Client: The site on this dUTPase from Planococcaceae mixes greasy aromatic rings with acidic and basic side chains. How does a 94-residue minibinder cope with both?

The target sequence: MNLDKLFEVQRGLDAEITKNHPVVFGENRLRKNILATLTEVAECANEFPEVFKFWSNKKNDKKKGLVELVDILHFLLSIGNEHEHGHGLIQVEELKKSSDIADCMIDMCFQISCIEFVKEAHTNSFIRFSELTHLLGFTWHEVEEAYLAKNKLNYQRQDTGY

The starting binder: SDVKDRIERLIRALALNLESSVERYRARHGDSAPDVLRAVEAEARRIRKAAEAVEDDDDEDPDSEEALERFRRRIRAAYAGRVASRNRLREAAS

The predicted pose of the binder on its target:
């Protein structure tokens, strides 16, 4: 998974967002981005009800699921750019594989919750994200293509003030 | 200090998460890996003590660079301990 290109692309959108929505004095924008990321993980889970909704007959929607995966990726990239420092090797043991999709999503939320104070958690969130895309049946190429298409749309929405 | 309080709460959550992982392991596998379970329980206790150390830190300026770096070191260590312990539980279950 090559993130260097995507960080650069995301940096352009983040700069435009900050231009249109400057940081307010005392604002903790990192914490808001963390909450947004967690929200998108929940939205992603909602598109795969077969994973956890034992009370429902609703079926997975892989197409809408990809949209939600791209939104998770968007915020994870934005968080990395916000700190403007290298993601040099972090001395954290490589994560063992999750037992299932639900376990992967739950652990990913746990990693995301730690990002504000633990830089290694941001790296581990990407590791879980990569695992999640595989478990849901996507290739990295599919996710990358969807991200690039969605990033262009998000840029257009910034130009209109939404 | 808001940062000090939030770090303390997160360290306690790391310990609770690890304790919960032990309970889930026992529910599924019993005592099939007693040395691993003992080590993970000991790590959960160390993490709880790290939260107490943040709470009990008596620095007059808990928002100083020095104090914040001290708190960040503690949560970084607690996080690493939780990651390593959970990896051990997963390896034992496979």
């Amino acid at each position: 998974m090559n993130l260097d290109k995507l960080f650069e692309v995301q940096r352009g959108l983040d700069a435009e967002i900050t231009k249109n929505h400057p940081v307010v004095f005392g604002e903790n924008r990192l914490r808001k981005n963390i909450l947004a990321t967690l929200t998108e993980v929940a939205e992603c889970a909602n598109e795969f009800p077969e994973v956890f909704k034992f009370w429902s007959n609703k079926k997975n929607d892989k197409k809408k699921g990809l949209v939600e995966l791209v939104d998770i990726l968007h915020f994870l990239l934005s968080i990395g750019n916000e700190h403007e420092h290298g993601h040099g090797l972090i001395q954290v043991e490589e994560l063992k594989k999750s037992s299932d999709i639900a376990d992967c999503m739950i652990d990913m939320c746990f990693q995301i919750s730690c990002i504000e104070f633990v830089k290694e958690a941001h790296t581990n969130s990407f590791i879980r994200f990569s695992e999640l895309t595989h478990l849901l049946g996507f290739t990295w190429h599919e996710v990358e293509e969807a991200y690039l298409a969605k990033n262009k749309l998000n840029y257009q929405r910034q130009d209109t003030g939404y | 200090s808001d940062v000090k309080d939030r770090i303390e709460r997160l360290i306690r959550a790391l310990a609770l998460n690890l304790e919960s992982s032990v309970e889930r392991y026992r529910a599924r596998h019993g005592d099939s890996a007693p040395d691993v379970l003992r080590a993970v329980e000991a790590e959960a206790r160390r993490i709880r003590k790290a939260a107490e150390a943040v709470e009990d830190d008596d620095d007059e300026d808990p928002d100083s660079e020095e104090a914040l770096e001290r708190f960040r070191r503690r949560i970084r260590a607690a996080y690493a301990g939780r990651v390593a312990s959970r990896n051990r539980l997963r390896e034992a279950a496979s």

Consultant: It starts with helices 1 and 3 against the target, covering target F110 and F117 while pairing charges nearby. The structures and outcomes here are all computed rather than measured, so real binding may differ.

Client: The first trial changes the binder by N17E, R86K and E91D. Is predicted binding stronger or weaker?

Consultant: Stronger. On helix 1, E17 rests against target F110, which the asparagine only grazes. On helix 3, D91 adds a salt bridge to target K96. K86 gives up the arginine's bridges to target D103 and D107, but also its closeness to the like-charged target R128. Any of these may contribute, and all three changes enter the running best.

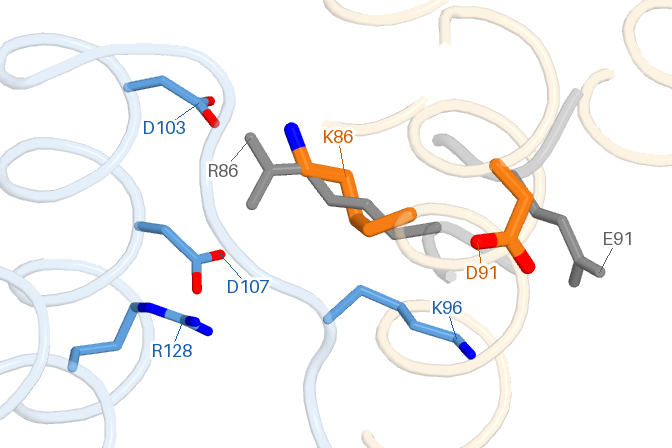
R86K and E91D near target K96, D103, D107 and R128, with old side chains gray, new ones orange and target residues blue. Dashes in these pictures mark polar contacts in a single prediction; only those that persist from model to model count as bonds in the text.

Client: Will the target be bound less tightly after Y79N and R82F?

Consultant: No, more tightly, by prediction. On helix 3, N79 keeps the hydrogen bond to target Q111 and contact with V118, shedding the tyrosine's other contacts. F82 loses a salt bridge to target D107 but stays against F110, plausibly a better partner for a ring. Binder R24 also gains a bridge to target D103. Both changes are kept, though their contributions can't be separated.

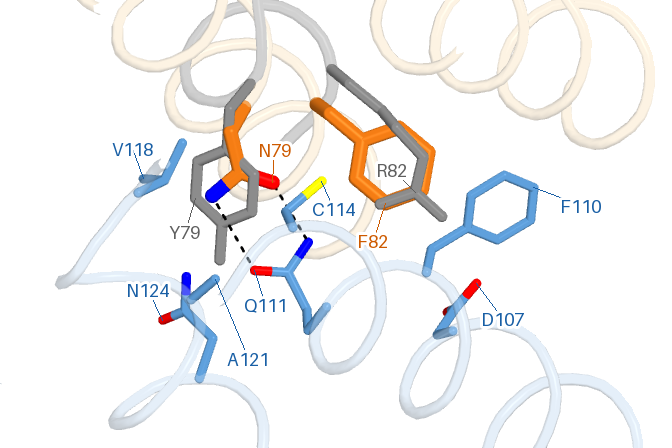
Y79N and R82F with target D107, F110, Q111 and V118.

Client: Do R6L and E17D compromise binding relative to the running best?

Consultant: Yes, predicted binding suffers badly. In the running best, binder R6 bridges to target E116 and lies against R31 and F117, while binder E17 touches target F110. Leucine cannot form that bridge and aspartate has less reach, but the variant has no reliable placement, so these explanations are guesses. Neither change stays.

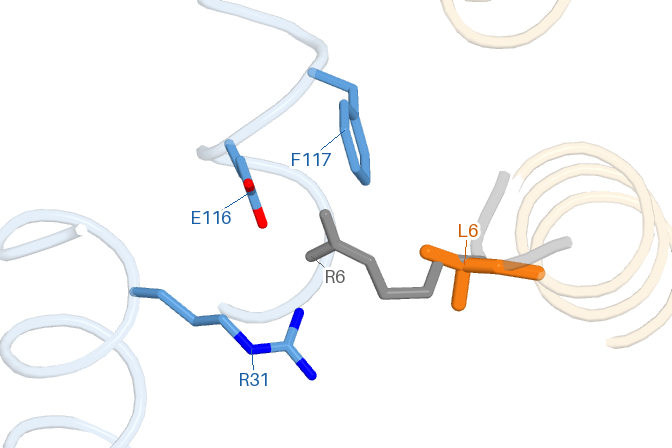
R6L laid onto the earlier design's pose, beside target R31, E116 and F117.

Client: Would N79F hurt the binder's grip?

Consultant: Yes, it is expected to weaken it. The ring spreads over target Q111, C114, V118, E120 and A121, but cannot hydrogen-bond to Q111 as both asparagine and tyrosine do. Binder R24 also loses its bridge to target D103. Polar pairing seems worth more here than added surface, and N79 stays.

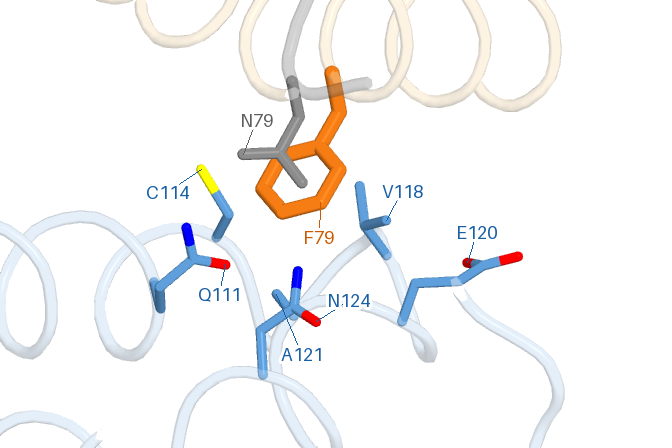
N79F among target Q111, C114, V118, E120 and A121.

Client: What is the net effect of R28Y, R76K and V83P?

Consultant: A large predicted loss. Before the changes, binder R28 bridges to target D100 and D103, binder R76 bridges to target E120, and binder V83 skims target Q111 and N124. Afterward, no trustworthy complex emerges. Proline may disrupt helix 3, and tyrosine removes a charge from helix 1, but no single cause is isolated. All three are dropped.

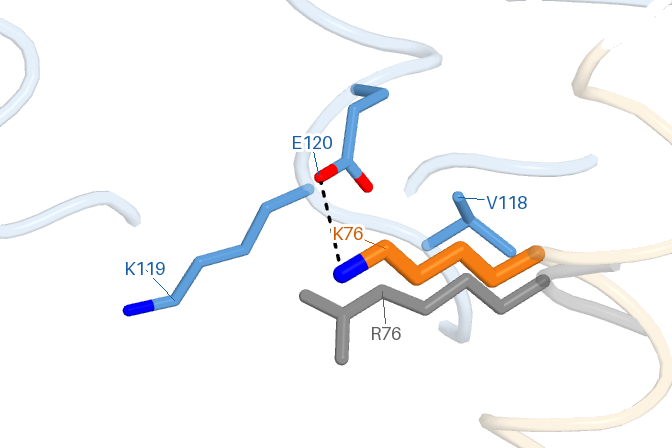
R76K beside target V118, K119 and E120.

Client: With L10S, L14I and S94Y, is binding stronger or weaker?

Consultant: Much weaker, as modelled. On helix 1, serine loses the leucine's hold on target S113 and F117, and I14 only brushes target F110, where L14 sits snugly. The binder shifts, and its terminal Y94 hydrogen-bonds to the backbone of target K96 and K97. That apparently cannot repay the lost nonpolar packing, so the running best stands.

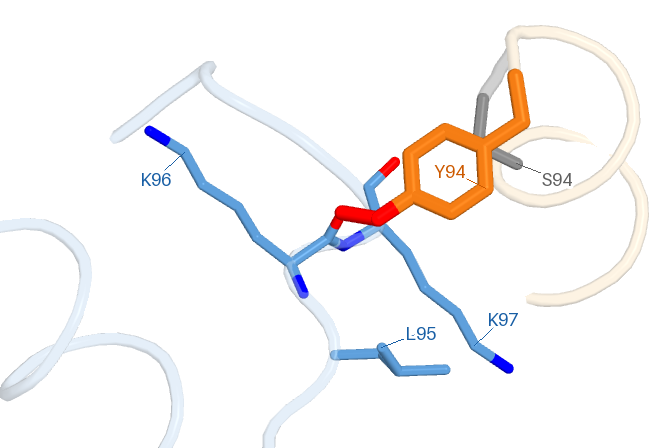
S94Y beside target L95, K96 and K97.

Client: Will the target be bound less tightly after R6N alone?

Consultant: Yes, far less tightly in the prediction. No dependable binding arrangement appears. Asparagine is short and neutral, so it presumably cannot replace the arginine's bridge to target E116 or its packing against F117. Binder R6 stays, and seems valuable despite the positive target R31 nearby.

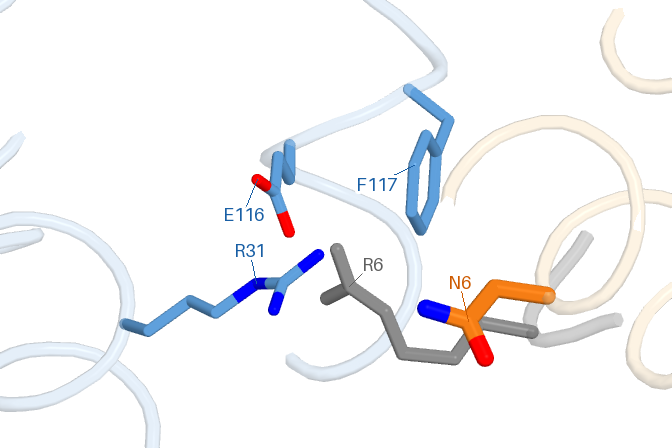
R6N with target R31, E116 and F117.

Client: Does H29L compromise binding?

Consultant: No, it's a predicted improvement. Neither side chain at this helix 1 position makes lasting contact with the target. Elsewhere, binder V3 loses contact with target F117, and binder R28 its bridge to target D100. The contacts don't explain the gain, but L29 is carried forward.

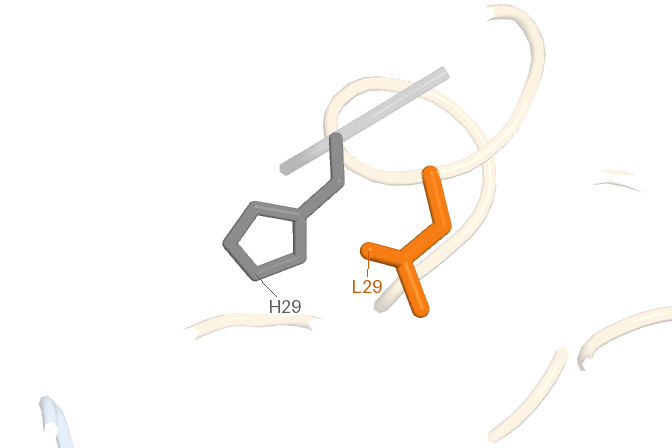
H29L, with no target residue close enough to draw.

Client: Would I7M with R76Y hurt the grip?

Consultant: Yes, the computed grip weakens greatly. M7 on helix 1 lies against target F117, as isoleucine does. Y76 touches target E120 but cannot form the arginine's salt bridge. That lost charge pair is a likely cause, though methionine may share the blame. Both are set aside.

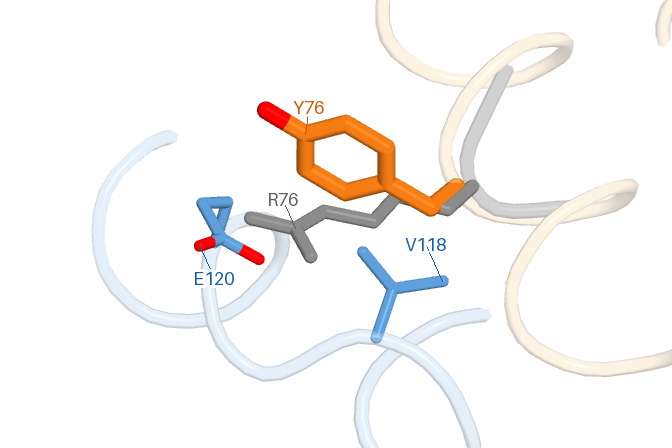
R76Y beside target V118 and E120.

Client: What is the net effect of I75L and R76K?

Consultant: A net loss in predicted binding. On helix 3, L75 still covers target F117 and V118, and K76 still bridges to target E120 while also touching V118. The contacts offer no clear reason, though exact shape may matter. The binder keeps I75 and R76.

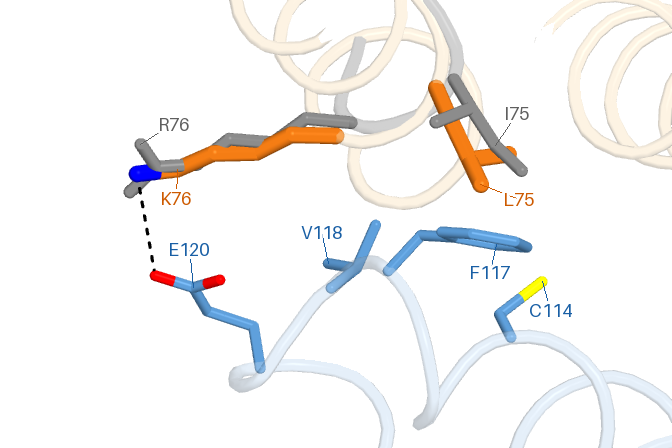
I75L and R76K with target C114, F117, V118 and E120.

Client: Stronger or weaker with I7L, R90S and A93Y?

Consultant: Far weaker, by prediction. Binder L7 keeps contact with target F117. Near the end of helix 3, S90 escapes the like charge of target R128 but forfeits the bridge to D107, and Y93 merely grazes target S98. Losing that bridge may be costly, although the changes aren't separated. None is kept.

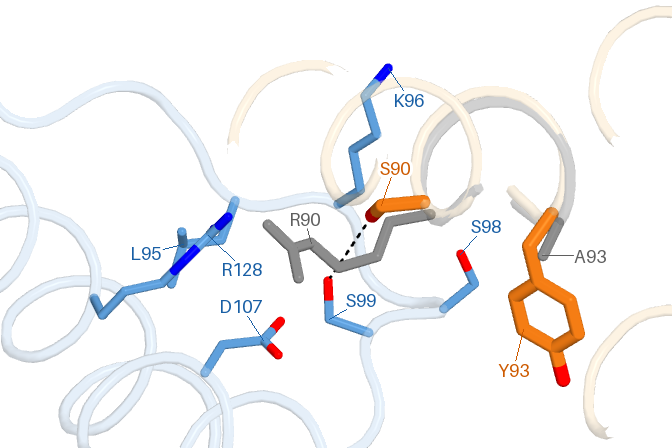
R90S and A93Y near target K96, S98, D107 and R128.

Client: Will the target be bound less tightly after R72K?

Consultant: No, about equally tightly in the model. This helix 3 arginine only skims target E116 and F117, and lysine skims F117 alone. Binder V3 regains contact with target F117. Keeping the same charge at the rim plausibly disturbs little, and the running best is unchanged.

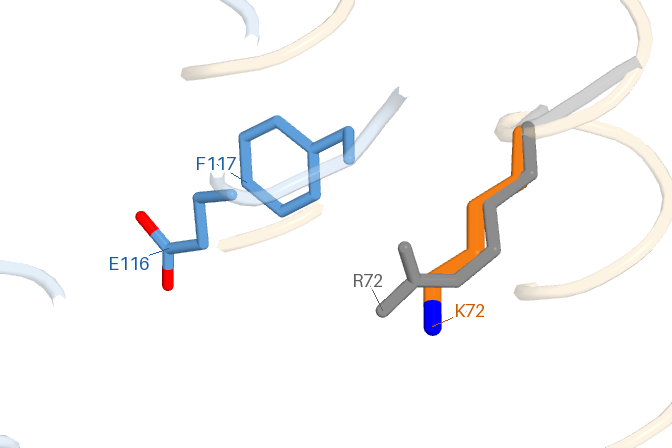
R72K beside target E116 and F117.

Client: Does pairing L16R with R72K compromise binding?

Consultant: No, predicted binding improves. Position 16 on helix 1 has no consistent target contact before or after, and binder K72 and V3 behave as in the previous trial. Since R72K alone is neutral, the gain points to L16R, by itself or in combination, for reasons the contacts don't reveal. Both are kept.

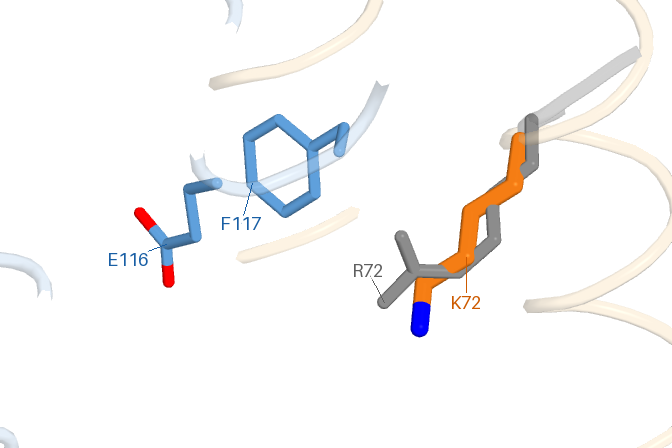
R72K, in the paired variant, with target E116 and F117.

Client: Would A51G, E65P and R76E hurt the grip?

Consultant: Yes, it is expected to weaken sharply. Binder E76 still touches target V118, but the reversed charge ends the bridge to E120. Binder D91 also loses its bridge to target K96. Positions 51 on helix 2 and 65 on helix 3 stay out of regular contact, though glycine and proline could unsettle those helices. All three are dropped.

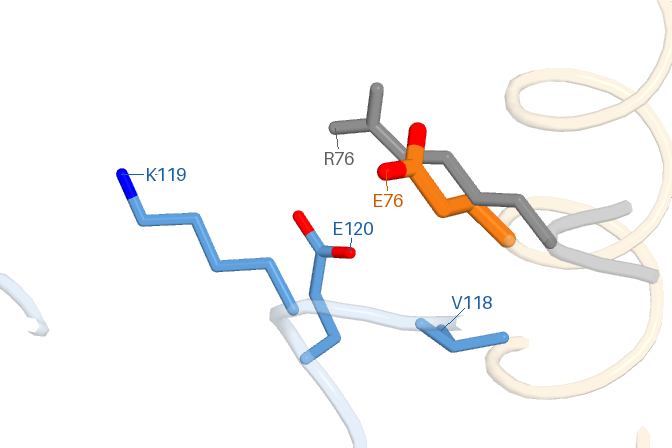
R76E beside target V118, K119 and E120.

Client: What is the net effect of E17Q and R24Y?

Consultant: A large computed loss. Glutamine would relieve the like-charge crowding of binder E17 near target D103 and D107, but tyrosine removes the charge with which binder R24 bridges to target D103. The bridge may matter more, though the variant can't be placed with confidence. Neither is adopted.

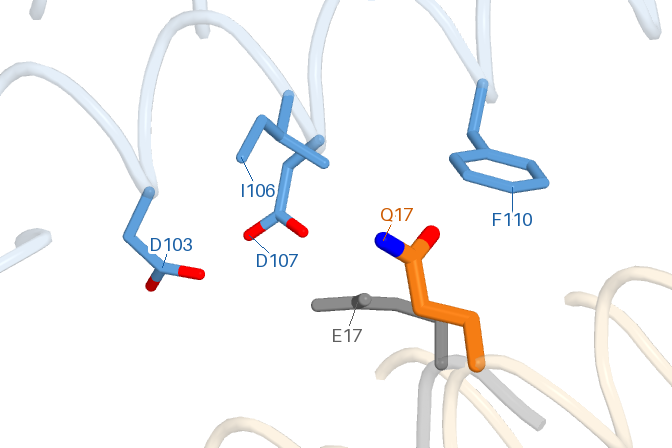
E17Q near target D103, I106, D107 and F110.

Client: And L10Q with D91W: stronger or weaker?

Consultant: Much weaker, as predicted. Binder Q10 loses the leucine's contacts with target S113 and F117, and binder W91 loses the aspartate's pairing with target K96. The binder shifts, and its K86 and R90 no longer bridge to target D103. As with serine, a polar residue at position 10 seems ill suited to the aromatic patch, though neither appears alone. Both changes are discarded.

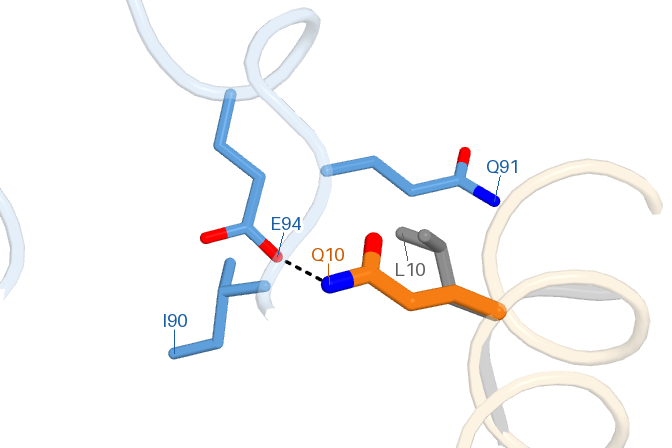
L10Q, with the old binder laid onto the new pose, near target I90, Q91 and E94.

Client: Which design is best overall?

Consultant: The one carrying L16R, N17E, H29L, R72K, Y79N, R82F, R86K and E91D. It is predicted to bind far better than the start, with a confidently modelled interface.

Its sequence: SDVKDRIERLIRALARELESSVERYRARLGDSAPDVLRAVEAEARRIRKAAEAVEDDDDEDPDSEEALERFKRRIRAANAGFVASKNRLRDAAS

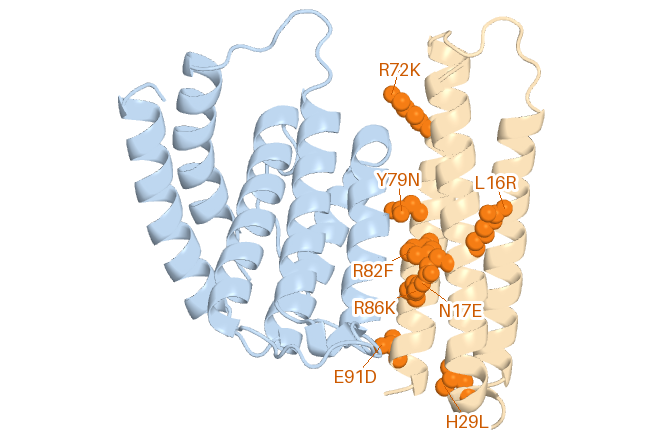
The whole final complex, target pale blue and binder pale orange, with side chains that differ from the start as orange spheres.

Client: So what does this target want from a binder?

Consultant: The predictions favor a nonpolar center: binder V3, I7, L10 and I75 around target F117, and binder L14 and F82 against target F110. Beside it, they favor a hydrogen-bonding side chain at position 79 for target Q111.

Around that center, they favor complementary charges. Binder R6 pairs with target E116, and binder R76 with target E120. Binder R24, K86 and R90 meet the target's acidic patch of D103 and D107, while binder D91 meets target K96. Binder L29 and probably R16 help without steady contact.

Single changes argue against asparagine at position 6 and phenylalanine at 79. Combined changes argue, less certainly, against polar residues at 10, replacing the arginines at 24, 76 or 90, and putting proline or glycine into the helices.